# A helical minibinder for a Streptomyces DUF6415 protein

The target was a DUF6415 family natural product biosynthesis protein from an unclassified Streptomyces, or possibly one domain of it: MLGLLRRWAWTALDSEAVLDDVATALDGMTPSEEAIGTFVRRLRGHLMQLVDIAVSTRVRQKSAYADILIQQARALRAEEMPGGHHRGVPHLRRTAWFVSELLDQLVALGSIEGAA

The starting design was this 83-residue minibinder: NSADERIYARFVRIIRVSMELLSRLIERFGSEESEEESEEFERIKNSFENTIDSVSPEEFSEVYSEFMGKLRKLYLFFIKKFS

Here is the predicted structure of the unmutated complex.
């Protein structure tokens, strides 16, 4: 039962949507203050889904880099949402970076099928 | 070829953000004891800026892996040493 539920969560990941959201967040254009909050929330959702996959597939035991990424991703999720535009853009970019890096690690370690 | 350009642009931006994040770690935690690693970072930045515009689509995956591999090692070094 638990194994089936984990496969459902794992197969629900949309790698292409994750990559599109990362690309949008890292666009050279500066997003509006209102849009920053929306993007950060979406990216945090992706990030925690990737952490769940990483933990369930024991990635932390396979890669010291991935283990550090997971620790920092959890710390980042615990940070308060940025107030204002000047603090928001760097936070958005950092969040997108963690999503991209953790996805890369999971693909490289065979926990997720590569999209690209 | 437009889709390929967007994928390429995304990966270049990931490398640039990686360099930004690492630069901030070095600024915050850098010291005389890590001067060699700071100099290696500057060499990686210069190498990236000198080569990225001449990378063909067929070379990109290998070049991306090479740069990110180097940046990840430095990231791990500074995080482990100073966290």
């Amino acid at each position: 039962m638990l194994g089936l539920l984990r496969r459902w969560a794992w197969t629900a990941l949309d790698s292409e949507a994750v990559l599109d959201d990362v690309a949008t967040a890292l666009d050279g254009m500066t997003p509006s203050e209102e849009a920053i909050g929306t993007f950060v929330r979406r990216l945090r959702g992706h990030l925690m889904q990737l952490v769940d996959i990483a933990v369930s597939t024991r990635v932390r035991q396979k890669s010291a880099y991935a283990d550090i990424l997971i620790q920092q991703a959890r710390a980042l999720r615990a940070e308060e949402m940025p107030g204002g535009h000047h603090r928001g853009v760097p936070h958005l970019r950092r969040t997108a970076w963690f999503v991209s890096e953790l996805l890369d690690q999971l693909v490289a370690l065979g926990s997720i099928e590569g999209a690209a | 070829n437009s889709a390929d350009e967007r994928i390429y642009a995304r990966f270049v931006r990931i490398i640039r953000v990686s360099m930004e994040l690492l630069s901030r770690l070095i600024e915050r935690f850098g010291s005389e004891e890590s001067e060699e690693e700071s100099e290696e970072f500057e060499r990686i930045k210069n190498s990236f800026e000198n080569t990225i515009d001449s990378v063909s689509p067929e070379e990109f995956s290998e070049v991306y892996s090479e740069f990110m591999g180097k940046l990840r090692k430095l990231y791990l070094f500074f995080i482990k040493k100073f966290s």

Let us begin with the site, a surface built from helices. Binder helix 1 ran from the target's Ala23, Leu26 and Asp27 toward Arg94 and Trp97. Binder helix 3 covered the target's Tyr65, Ile68 and Gln72, along with an acidic pair, Glu101 and Asp104.

However believable they seem, all the structures and binding effects here were computed, and none was measured. In each round, a script made replacements in the best design so far, which we will call the baseline.

## Helix 1 and the edges of the site

Round 1 combined p.Ile14Thr and p.Val17Ala. The binder's Ile14 had rested against target Leu26 and Ser100, and its Val17 against Trp97. The variant was predicted to bind far worse and could not be placed reliably on the target. Both replacements removed nonpolar surface, which probably loosened the packing, though their effects could not be separated.

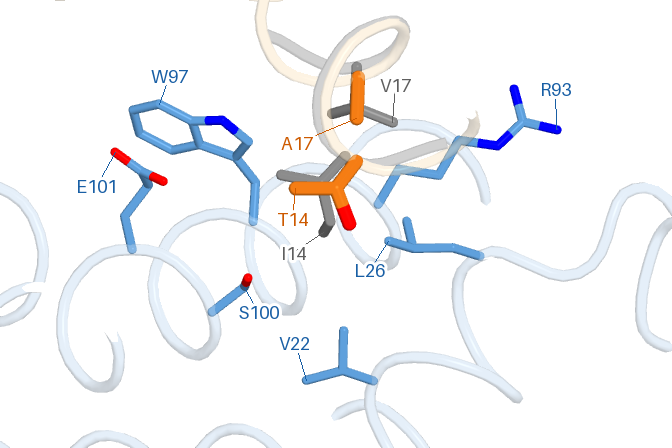
Here p.Ile14Thr and p.Val17Ala are laid onto the baseline pose near Leu26, Trp97 and Ser100, with old side chains gray, new ones orange and target residues blue. In every panel, a dashed line is a polar contact in that particular model; some don't hold up in repeat predictions, and the text doesn't count them.

Round 2 tried p.Arg10Lys and p.Arg13Lys. Arg10 had touched target Leu19 and Ala23, while Arg13 lay against Leu26 and Asp27 and hydrogen-bonded to the Leu26 backbone. The result was a predicted loss. Lys10 kept Ala23 and formed a salt bridge with target Asp20, but Lys13 only grazed the surface, and binder Tyr75 stopped packing against Gln72. Charge alone apparently did not substitute for arginine's reach and broad, flat tip.

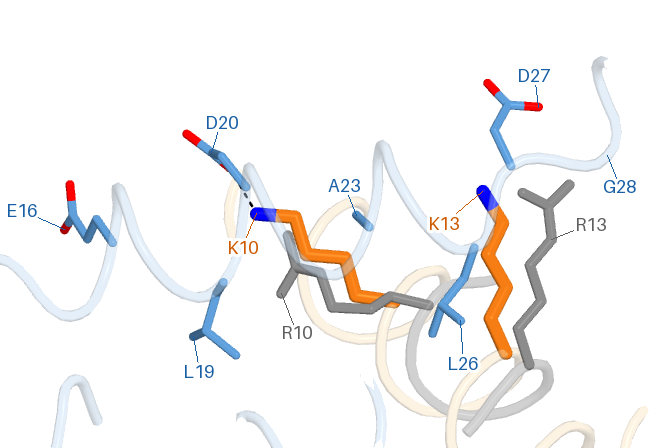
The replacements p.Arg10Lys and p.Arg13Lys appear with target Asp20, Ala23, Leu26 and Asp27.

In round 3, p.Ile7Glu changed a helix 1 residue with no lasting target contact, and p.Ile79Arg a helix 3 residue that leaned on target Ile68. The calculation strongly disfavored the pair and gave no dependable complex. A charge beside nonpolar Ile68 was a plausible cause, although Glu7 may have contributed.

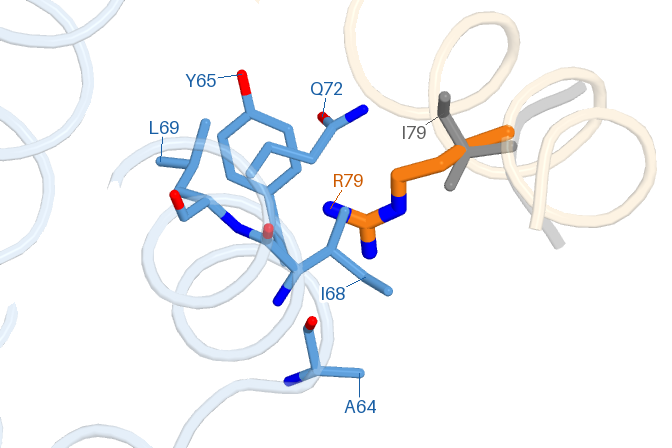
The p.Ile79Arg side chain is overlaid on the baseline pose near target Tyr65, Ile68 and Gln72.

Round 4 returned to the arginines over target Leu19, Ala23, Leu26 and Asp27, with p.Arg10Val and p.Arg13Trp. This design was expected to be a much weaker binder. Its placement was uncertain, but removing both positive charges may have suited this acidic stretch poorly.

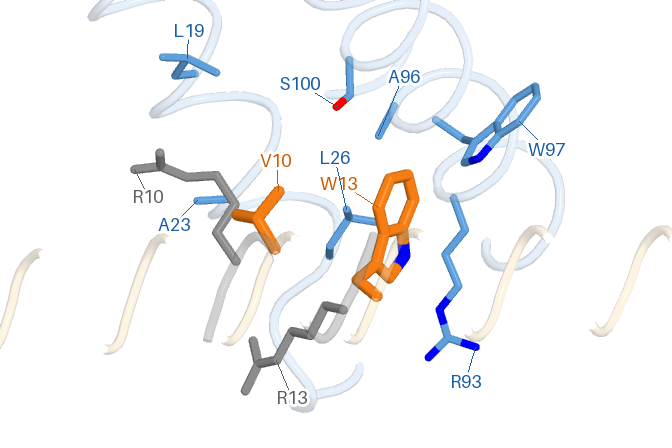
Both p.Arg10Val and p.Arg13Trp are set on the baseline pose near target Leu19, Ala23 and Leu26.

## Helix 3 and the acidic pair

Round 5 brought p.Arg72Thr and p.Leu76Val. Arg72 had lain against target Tyr65 and formed salt bridges with Glu101 and Asp104, while Leu76 touched Ile68. A large predicted loss followed, with no trustworthy arrangement of the chains. The shorter, beta-branched side chains probably could not reach those partners.

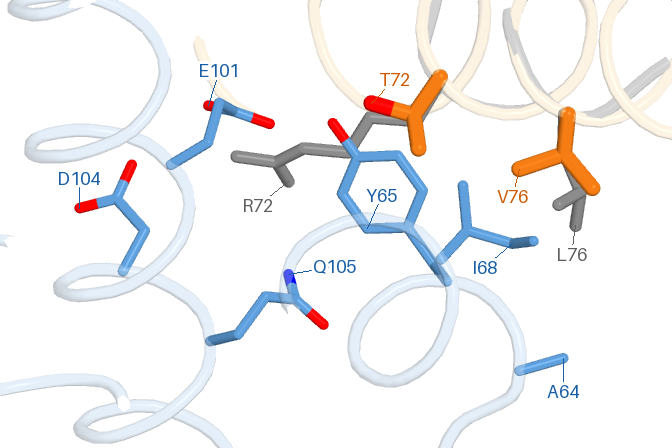
An overlay on the baseline pose shows p.Arg72Thr and p.Leu76Val with target Tyr65, Ile68, Glu101 and Asp104.

Round 6 paired p.Arg13His, at the contact with target Leu26 and Asp27, with p.Ile79Pro, at the contact with Ile68. Together they were predicted to impair binding severely, and no clear binding mode emerged. Proline tends to break helices, and histidine is shorter than arginine and mostly neutral, so either could have been responsible.

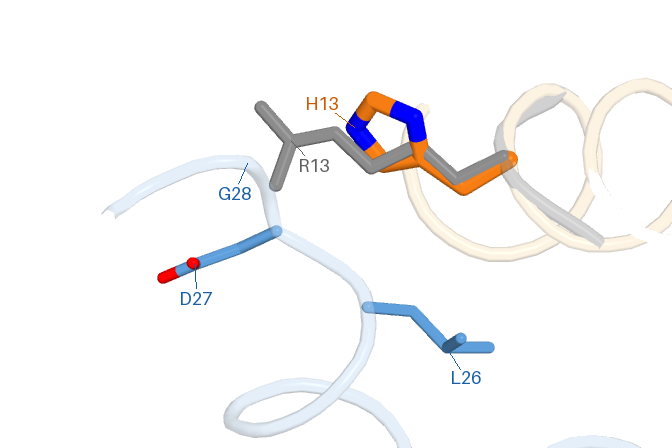
The p.Arg13His replacement is shown beside target Leu26, Asp27 and Gly28.

Round 7 made p.Met68Ala and p.Tyr75Arg. The binder's Met68 had only brushed target Glu101, whereas Tyr75 nestled among Tyr65, Gln72 and Trp97 and hydrogen-bonded to Gln72. The variant was predicted to bind far worse, leaving its contacts unresolved. Losing the aromatic ring seemed the likelier cause, though it was not tested alone.

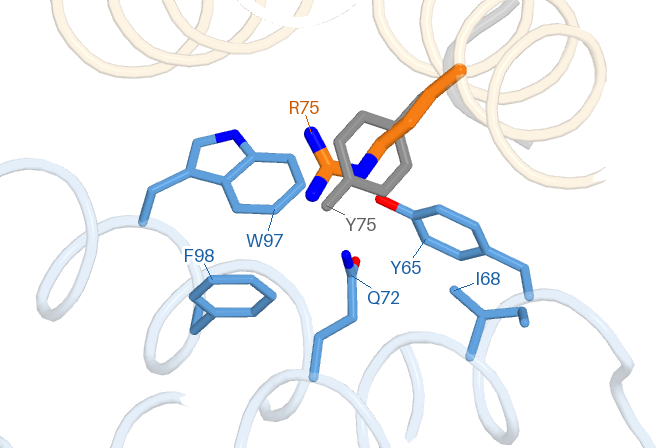
Target Tyr65, Gln72 and Trp97 surround p.Tyr75Arg, superimposed on the baseline pose.

Round 8 made a single replacement, p.Arg72Gln, at the residue touching target Tyr65, Glu101 and Asp104. It was heavily disfavored by the calculation, which found no convincing placement. Glutamine can hydrogen-bond but is shorter and uncharged, suggesting that the acidic pair needed a long, positive partner.

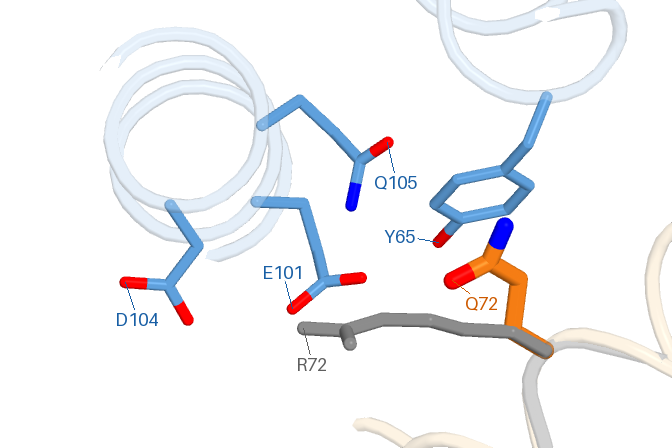
Here p.Arg72Gln is laid onto the baseline pose by target Tyr65, Glu101 and Asp104.

## Around target Trp97 and Ala23

Round 9 introduced p.Val17Thr where valine had met target Trp97. The design was expected to be a weaker binder. Thr17 still touched Trp97, while binder Tyr75 lost its packing with Gln72. Since threonine nearly matches valine in shape, the cost probably came from putting a hydroxyl into a nonpolar contact.

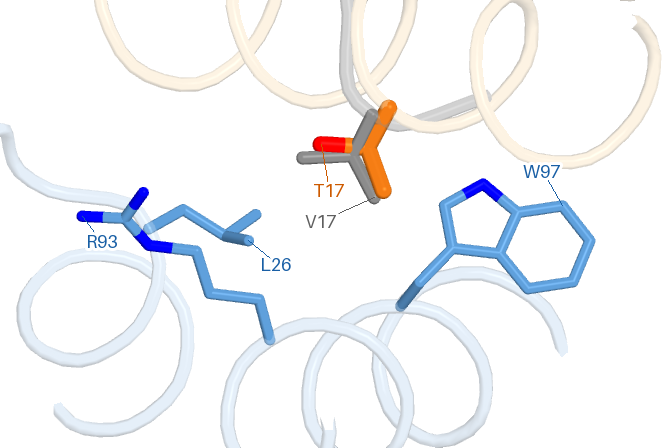
The p.Val17Thr replacement appears with target Leu26, Arg93 and Trp97.

Round 10 joined p.Arg10Glu, at the contact with target Leu19 and Ala23, to p.Tyr75Trp, among Tyr65, Gln72 and Trp97. The predicted loss was large, and the complex was poorly defined. Glutamate may have been repelled by target Asp20, or tryptophan may have been too bulky.

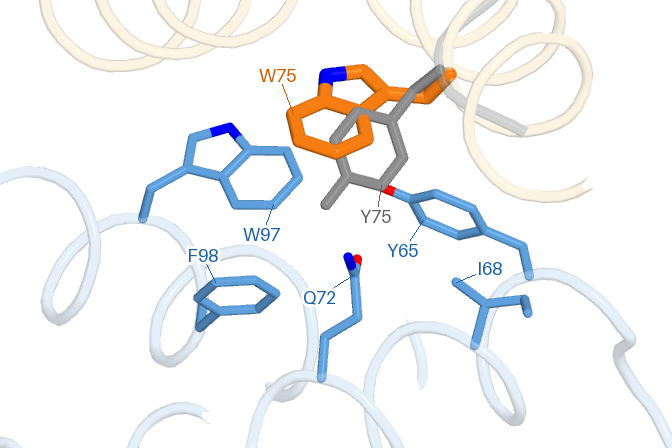
The p.Tyr75Trp ring is overlaid on the baseline pose near target Tyr65, Gln72 and Trp97.

Round 11 combined p.Arg10Gly with p.Val17Thr, changing the residues over target Leu19 and Ala23 and over Trp97, respectively. The pair was predicted to bind far worse, with no reliable placement. The drop exceeded that for Thr17 alone, so glycine apparently added a cost, perhaps by destabilizing helix 1.

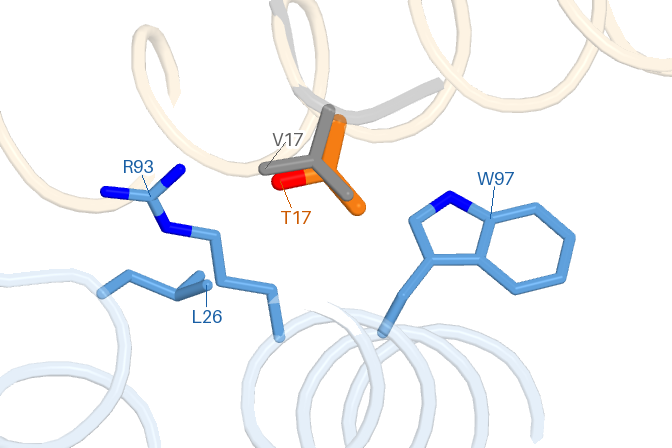
This variant's p.Val17Thr is set on the baseline pose beside target Leu26, Arg93 and Trp97.

Round 12 tested p.Leu21Ile, where leucine had rested on target Arg94 and Trp97. It was predicted to improve binding and became the baseline. Ile21 kept the same partners, while binder Ile14 lost Leu26, and Tyr75 lost both its packing and its hydrogen bond with Gln72. The contacts did not explain the gain.

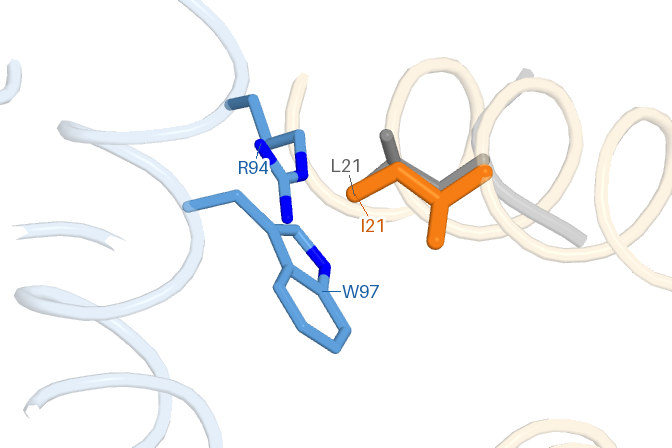
Target Arg94 and Trp97 are drawn with p.Leu21Ile.

Round 13 added p.Ala9Lys and p.Arg10Thr to the Ile21 design. Ala9 had no stable target partner, and Arg10 by then touched only Ala23. The calculation favored the pair, and both were carried forward. Lys9 made no lasting contact, and Thr10 kept Ala23. Nearby, binder Arg6 gained a salt bridge to target Asp20 and a hydrogen bond to Thr24, while Arg13 lost its bond to the Leu26 backbone. A smaller residue at position 10 may have made room for Arg6, but neither replacement could be credited alone.

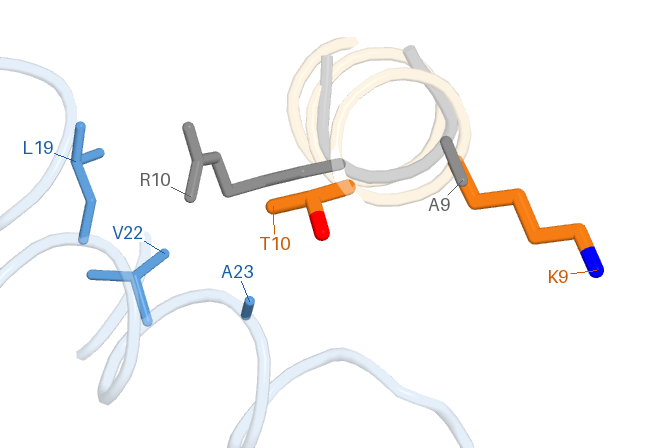
The replacements p.Ala9Lys and p.Arg10Thr appear with target Leu19, Val22 and Ala23.

In round 14, p.Ser18Ala replaced a serine that both touched target Trp97 and hydrogen-bonded to it. Predicted binding was essentially unchanged, so the baseline kept serine. Ala18 preserved the packing without the hydrogen bond, suggesting that the bond contributed little overall.

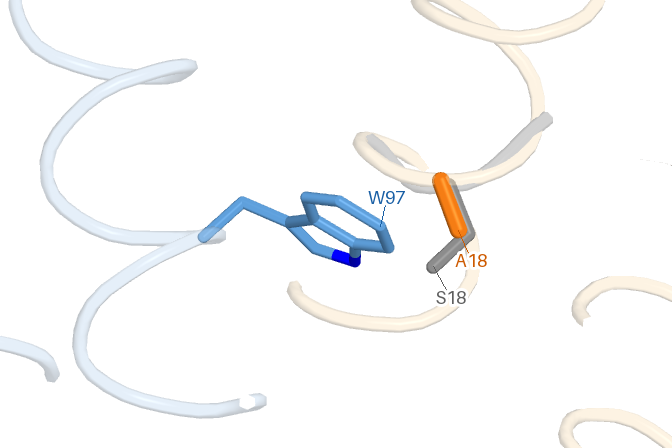
The p.Ser18Ala replacement is shown next to target Trp97.

## The Tyr65 and Ile68 patch and the ends of helix 1

Round 15 applied p.Ile79Lys to a residue that now lay against target Ile68 and Gln72. This was predicted to impair binding greatly. Lys79 found no lasting partner, and the binder shifted: its Arg6 lost the bond to Thr24, while Ser18 and Leu76 lost their packing with Trp97 and Tyr65, respectively. A nonpolar anchor seemed necessary here, consistent with the earlier arginine and proline variants.

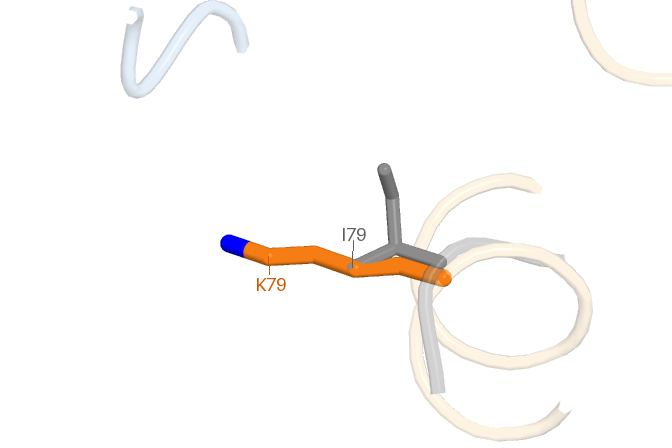
For p.Ile79Lys, the old binder is laid onto the new pose, with no target residue drawn.

Round 16 made p.Arg72Phe and p.Tyr75Phe. Arg72 had engaged target Tyr65, Glu101 and Asp104, and Tyr75 had touched Tyr65 and Trp97. The outcome was a large predicted loss, without a credible complex. Phenylalanine cannot form salt bridges, which echoed the glutamine result at position 72, so the value of the Tyr75 hydroxyl remained unknown.

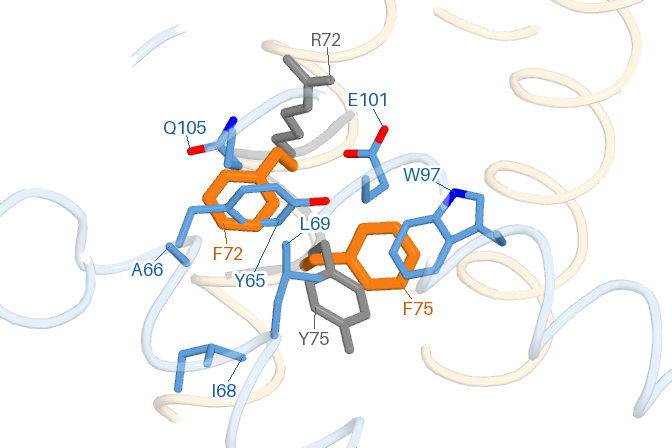
Both p.Arg72Phe and p.Tyr75Phe are overlaid on the baseline pose near target Tyr65, Trp97 and Glu101.

Round 17 paired p.Arg6Leu with p.Ile21Asn. Arg6 had bonded to target Asp20 and Thr24, and Ile21 had rested on Arg94 and Trp97. The variant was expected to be a far weaker binder, and its position was unresolved. Leucine could not supply those polar bonds, and asparagine offered little nonpolar surface, so either or both may have mattered.

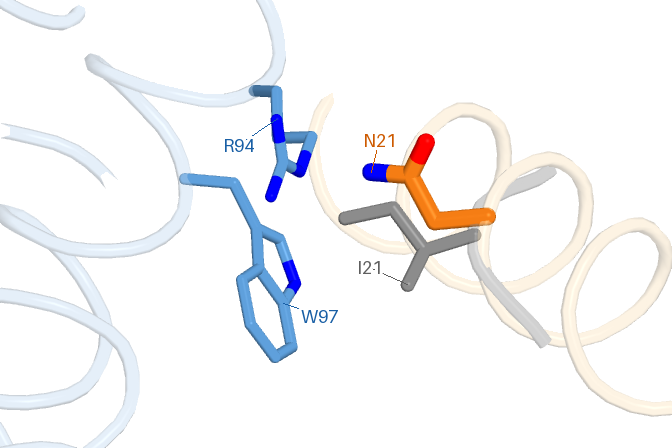
Here p.Ile21Asn is superimposed on the baseline pose beside target Arg94 and Trp97.

## The interface as a whole

The best design came from round 13, carried p.Ala9Lys, p.Arg10Thr and p.Leu21Ile, and was predicted to bind far better than the start: NSADERIYKTFVRIIRVSMEILSRLIERFGSEESEEESEEFERIKNSFENTIDSVSPEEFSEVYSEFMGKLRKLYLFFIKKFS

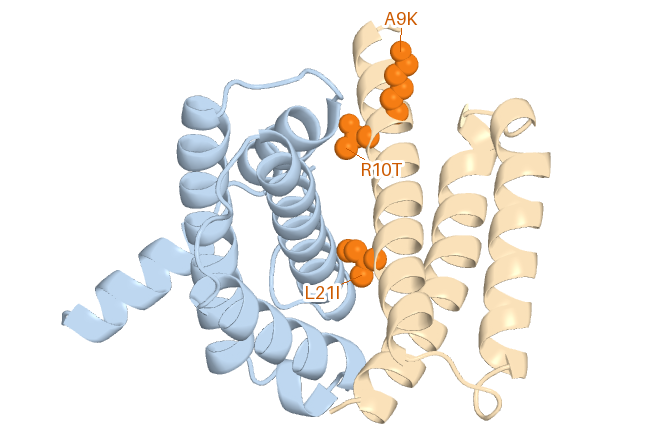
The final complex shows the target in pale blue, the binder in pale orange, and the side chains changed from the start as orange spheres.

So what did this target want? On binder helix 1, the predictions favored a nonpolar strip, with Val17 and Ile21 against target Trp97 and probably Ile14 beside Ser100. Position 18 accepted serine or alanine. Toward target Asp20 and Asp27, they favored arginines at binder positions 6 and 13, together with Lys9 and Thr10, although that evidence came from paired replacements.

On helix 3, the predictions favored a long, positive Arg72 facing target Glu101 and Asp104, and a nonpolar Ile79 against Ile68. The binder's aromatic Tyr75 and aliphatic Leu76 completed that face, though neither was varied alone. The clearest things to avoid, by these calculations, were a neutral residue at 72, a positive charge at 79 and a polar side chain at 17.